User: The target is a glycosyltransferase 2-like domain-containing protein from Lentilactobacillus kisonensis, possibly a single domain of it. Where does this 82-residue minibinder sit on it?

Target: MQILAQFPISAYTDRKQVEAFTMTNSPLVTISIPAYNLGTYLQKTLQSIFEQTYQNFEIILVDDASTDSTAGTIREAAQKDDRIRAHYYEKHEGVSKARNFAIDNAKGDIIVFVTAMICWLRITLK

Starting binder: DNTSKVLKGILFRGKGRALLIDYFNEPVSKKEARKVGKDFVSGLKAFKKASYTIDVEPIDLSKYPPEVKGPYRAVINITNVQ

Co-folded model of the target and the binder:
């Protein structure tokens, strides 16, 4: 059974300003996930995100030219949920390029950077 | 594979925002928090035209889920964007 971690967005910044912004605006959150040879960890990370109580998010998944099943897992996930925006590099470019892609393409006013090796998150906004 | 470490940061778009870099599942020293903050910024082109500082501060862990270990985090204060 997955342990669900509650991780309010306000915990990372000026809590009062973030709480006021989210209560009045319901902002889109962009979740940046660079992916390289993640095996089964990617599905666990995605499941943890979908189980969040805050649902107004998008996911920018960048496959950094994985040689295992990672790219296939990304394709399947993107077919099932329109909030997943997938991008695939033809060669290994590195984690910073994937993060820059997410910043450049984010629709959200808030960007959350997640390392997808293992991420057991629940984000709850009060 | 280091499953005990998860890097998480939140970037608010715009001037005057701070990026907080927290670790999950494993404690991080002051030196480690600063190095991770520097490495994170050095890879991001958004910071090439920005003025910023990198500080390290303790986390009040009583206000966070138990998966947030801290006890330190990096704080990137964005002071000017060109």

Expert: The binder's first strand pairs with the target's backbone from Asp109 to Phe113, while its helix and following loop meet target Arg99, Asn100 and Ile103. All structures and binding changes here are computed, with no measurement to confirm them.

User: What does G9I/R13K/L20I/F40H do?

Expert: Binder Gly9 and Arg13 pair with target Phe113 and Asp109, Leu20 grazes target Ala11, and Phe40 rests against target Arg99 and Phe113. Predicted binding is weaker, so the starting design remains the current lead. The mutant cannot be placed reliably, and no single mutation can be blamed.

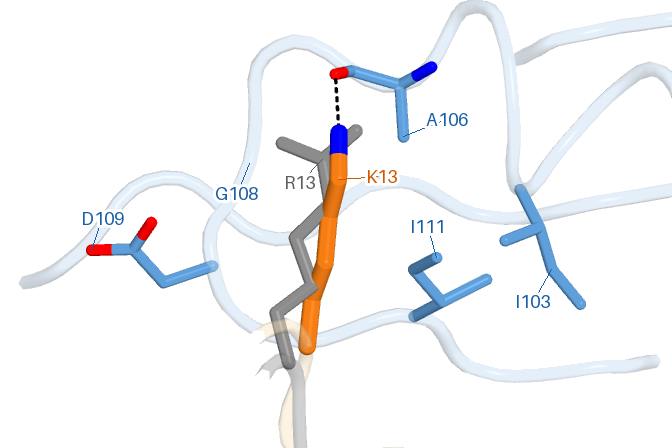
R13K, with the old side chain gray, the new one orange, and target residues including Ile103 and Asp109 blue. Each close-up shows one of several predicted models, with close polar atoms joined by dashes; the text follows the consensus of the predictions, so the two can differ.

User: And V6I?

Expert: Binder Val6, in a loop, touches target Ile118. Predicted affinity is about the same, and the lead stays. Isoleucine finds no steady partner, and the binder shifts, losing its backbone bond to target Phe113. The contacts don't explain why this is tolerated.

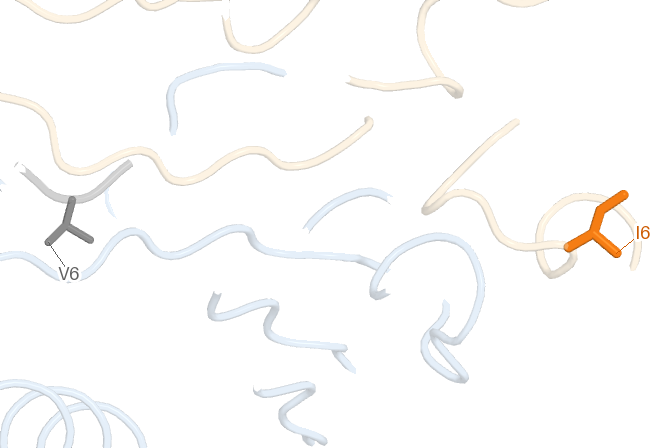
V6I, with the old binder overlaid on the new pose and no target residue near enough to draw.

User: What about T3D/K8I/G9A/R17K?

Expert: Binder Thr3 and Lys8 lie in the opening loop and first strand. Thr3 and Arg17 lack steady contacts, Lys8 brushes target Phe7 and Phe113, and Gly9 offers only backbone pairing. Predicted affinity increases, making this the current lead. In a shifted pose, binder Ile8 meets target Phe7 and Ile118, and Ala9 lies against target Phe113. Added nonpolar contact may help, though this mutant isolates no mutation.

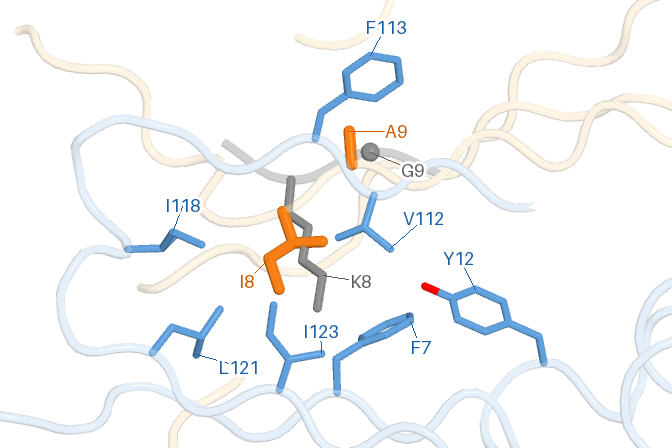
K8I and G9A, with target residues including Phe7, Phe113 and Ile118.

User: How does I10K/Y23I/P65M/R73I fare?

Expert: Binder Ile10 contacts target Phe7, Tyr12 and Val112. Tyr23 skims target Pro8, Pro65 meets target Ala5 and Gln6, and Arg73 sits near the like-charged target Arg15. The set is predicted to destabilize the complex greatly and is dropped. No reliable pose emerges. Placing a charged lysine among hydrophobic residues is one possible cause.

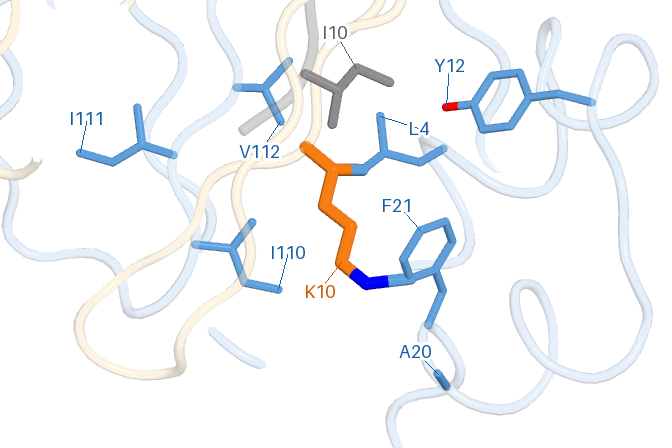
I10K, with target residues including Tyr12, Ile110 and Val112.

User: What happens with L19I?

Expert: Binder Leu19, on the second strand, has no lasting target contact. The predicted effect is positive, and Ile19 joins the lead. It has no steady contact here either, so the contacts leave the gain unexplained, though β-branched residues generally suit strands.

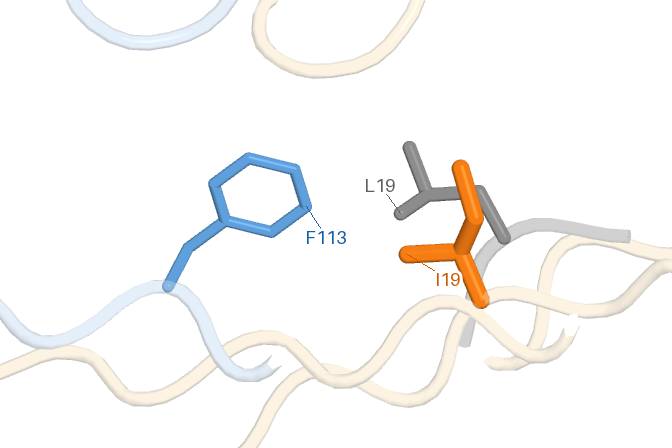
L19I, with target Phe113.

User: And R13D?

Expert: Binder Arg13 hydrogen-bonds to the backbone of target Ile103, Ala106 and Gly108, pairs with Asp109 and touches Ile111. Predicted affinity decreases sharply, so arginine stays. Aspartate holds none of these contacts, and the binder moves. A short acid probably cannot replace a long hydrogen-bond donor, and target Asp109 may repel it.

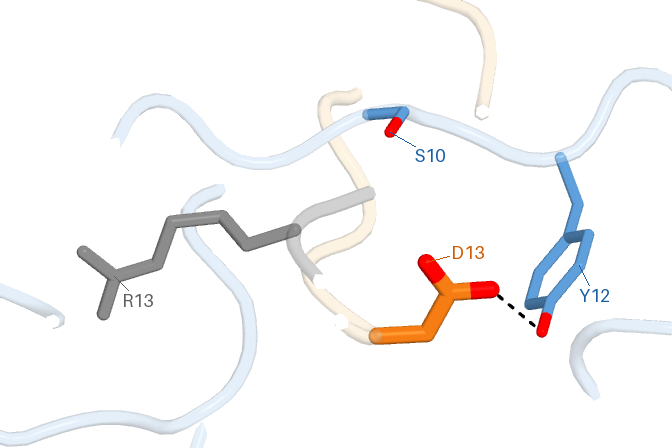
R13D, with the old binder overlaid on the new pose beside target Ser10 and Tyr12.

User: What does the reversal A9G do?

Expert: Binder Ala9 both pairs with and presses against target Phe113. Removing its methyl is predicted to impair binding, so alanine is kept. The backbone bond survives, but the packing goes and the pose changes, suggesting that alanine contributes to the earlier gain.

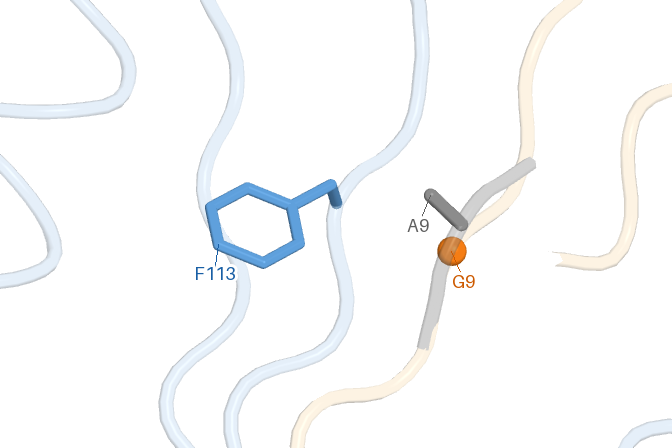
A9G, with target Phe113.

User: And A9H/F12R/G16N/N25V?

Expert: Besides Ala9 on target Phe113, this replaces binder Phe12, which contacts target Tyr12, Val18, Thr22 and Ile110. Binder Gly16 and Asn25 graze target Gln17 and Met1. Predicted binding is far weaker, and the lead stands. There is no dependable pose. Crowding at position 9 or charge at position 12 could contribute, but the effects cannot be separated.

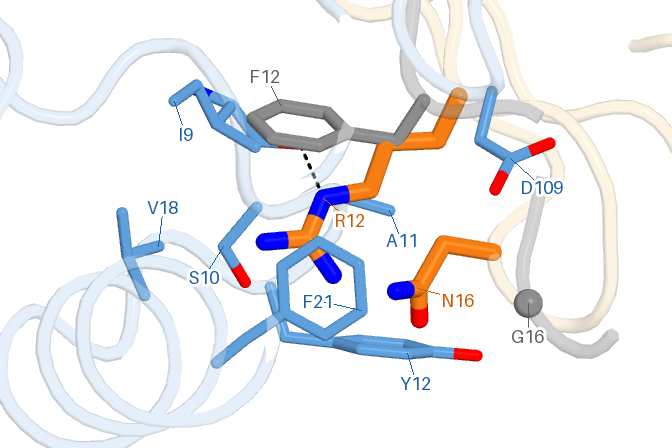
F12R and G16N, with target residues including Tyr12, Val18 and Phe21.

User: What about A9M?

Expert: This again replaces the methyl against target Phe113. The predicted effect is negative, so it is discarded. Methionine only brushes target Ile111 and Val112, the Phe113 pairing disappears, and the shifted binder loses Arg13's bond to target Ile103. The longer side chain probably doesn't fit.

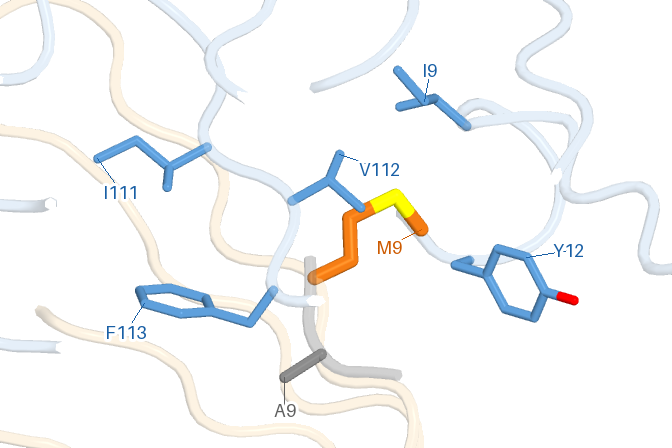
A9M, with target residues including Ile111, Val112 and Phe113.

User: And A9I?

Expert: The same alanine, paired with target Phe113, becomes a branched residue. Predicted affinity decreases, leaving the lead unchanged. Isoleucine loses the same hydrogen bonds as methionine. Glycine seems too small here, and these two too bulky.

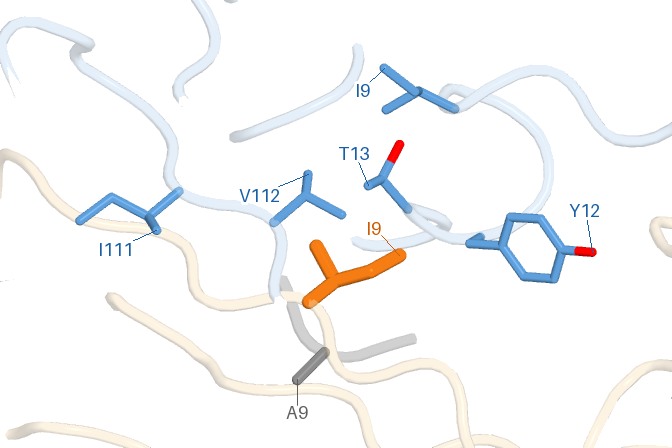
A9I, with the old binder overlaid on the new pose near target Ile111 and Val112.

User: How does L20F fare?

Expert: Binder Leu20, on the second strand, leans on target Tyr12. Predicted binding is essentially unchanged, and leucine stays. Phenylalanine keeps that partner, so the ring apparently adds little.

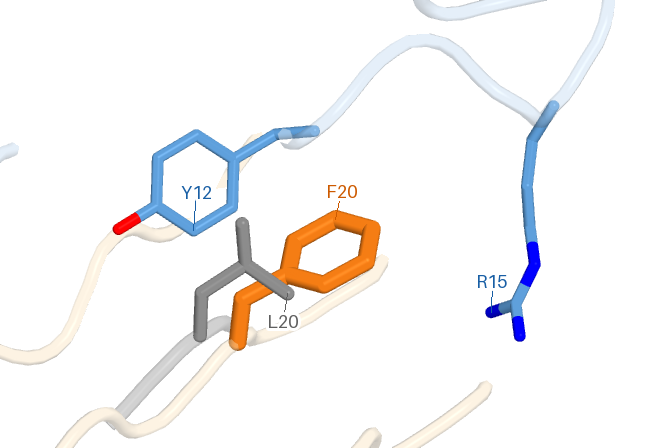
L20F, with target Tyr12 and Arg15.

User: What does G16L do?

Expert: Binder Gly16, in the loop between the first two strands, lightly touches target Gln17. The mutation is predicted to impair binding severely and is not kept. Leucine finds no steady partner, and the displaced binder loses backbone bonds to target Phe113 and Thr115. The turn may need a backbone shape that glycine adopts most easily.

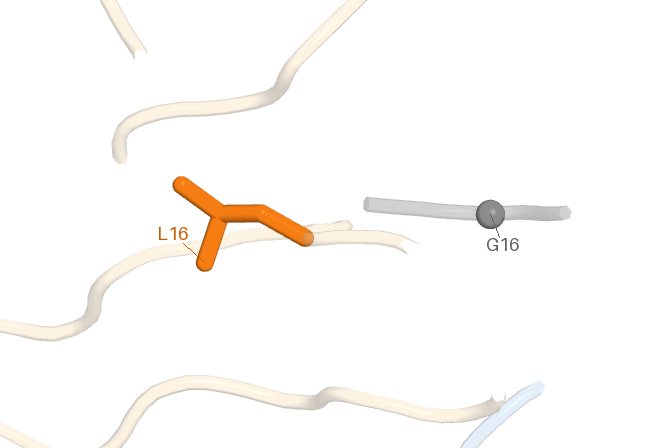
G16L, with the old binder overlaid on the new pose and no target residue near enough to draw.

User: And Y64L?

Expert: Binder Tyr64 sits in a loop without a steady target partner. Predicted binding is much stronger, and this mutant becomes the current lead. Leu64 settles against target Ala11 and Tyr12. As the pose shifts, binder Asp3 gains a salt bridge to target Arg99, Val6 bonds to target Thr115, and Ile8 reaches target Tyr12. Binder Leu11 leaves target Ile103, and Lys45 loses its salt bridge to target Asp104. The smaller nonpolar residue plausibly lets the whole binder seat better.

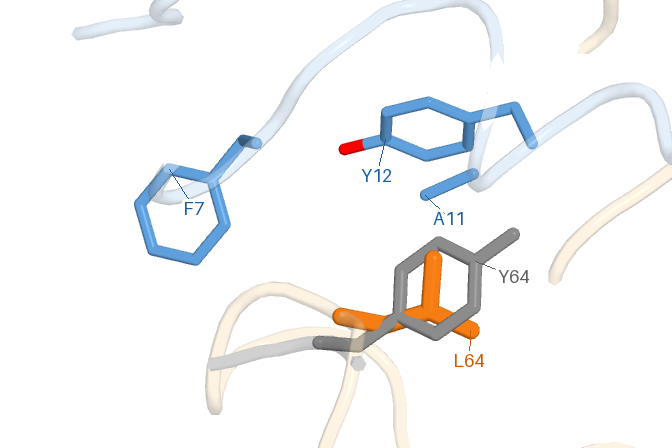
Y64L, with the old binder overlaid on the new pose beside target Phe7, Ala11 and Tyr12.

User: What about F40Q?

Expert: Binder Phe40, on the helix, lies against target Arg99 and Phe113. The predicted effect is roughly neutral, so the lead is retained. Glutamine only skims Arg99. Binder Leu11 regains target Ile103 while Val6 loses its bond to target Thr115, so the changes may offset each other.

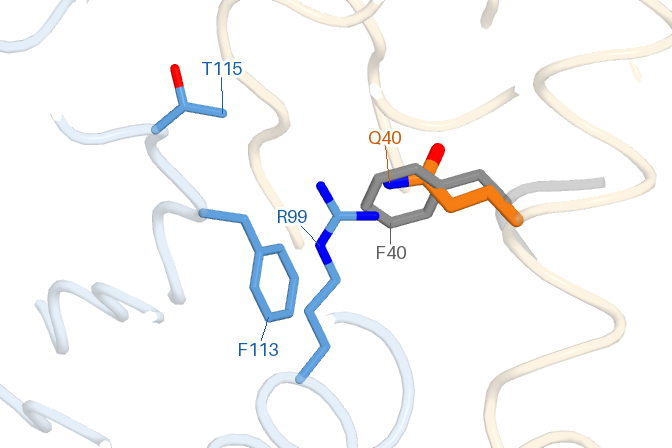
F40Q, with target Arg99, Phe113 and Thr115.

User: And L11I?

Expert: Binder Leu11 pairs with target Ile111 and rests against it. This swap is predicted to destabilize the complex greatly, so leucine remains. Isoleucine keeps the pairing and touches target Ile103 and Phe113, but the pose moves. Binder Ile8 and Ile10 trade target Tyr12 for other partners, and Phe12 leaves target Thr13. Branching near the backbone may force a poorer seating.

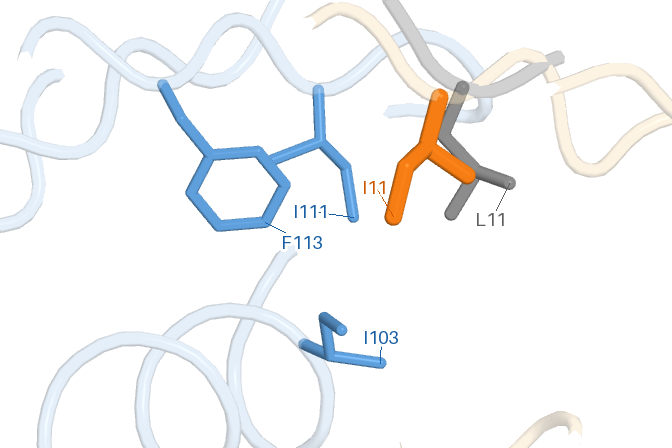
L11I, with target Ile103, Ile111 and Phe113.

User: What happens with V6F/L7V/K17G/F40I?

Expert: Binder Val6 bonds to target Thr115, and Leu7 pairs with target Thr115 and Ala116. Lys17 touches target Phe21, and Phe40 meets target Arg99 and Phe113. Predicted affinity decreases steeply, and the set is dropped. Binder Phe6 keeps the bond and contacts target Arg99, but in the altered pose Val7 loses its pairing, Gly17 has no steady contact and Ile40 hardly reaches Arg99. A frayed strand end is a possible cause, though no mutation is isolated.

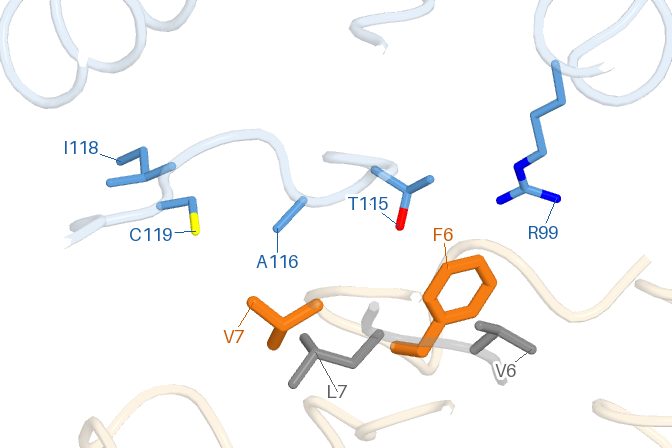
L7V and V6F, with target residues including Arg99, Thr115 and Ala116.

User: Which design comes out best, and what does this target want?

Expert: The best carries T3D/K8I/G9A/R17K/L19I/Y64L, with a confidently modelled interface and far stronger predicted binding than the start.

Final binder: DNDSKVLIAILFRGKGKAILIDYFNEPVSKKEARKVGKDFVSGLKAFKKASYTIDVEPIDLSKLPPEVKGPYRAVINITNVQ

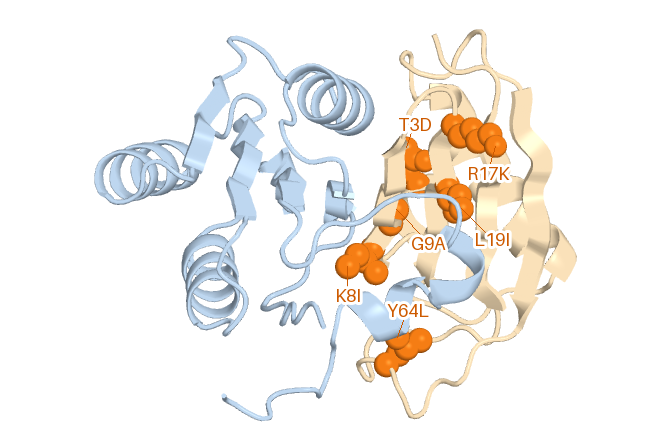
The final complex, with the target pale blue, the binder pale orange and the changed side chains as orange spheres.

The predictions favor a binder strand whose residues 7, 9, 11 and 13 pair with the target's backbone between Asp109 and Ala116. Along it, they prefer alanine at 9, leucine over isoleucine at 11, and arginine at 13 to reach the target's backbone and Asp109. Hydrophobic binder residues at 8, 10 and 12, with leucine at 64, cover the patch around target Tyr12. Behind that strand, they favor glycine in the turn at 16 and isoleucine at 19, which in the final model meets target Gln17, Val18 and Phe21.

Binder positions 6, 20 and 40 tolerate the single swaps tried. The predictions argue against bulk at 9 or 16, an acid at 13, β-branching at 11 and, less certainly, charges at 10 and 12.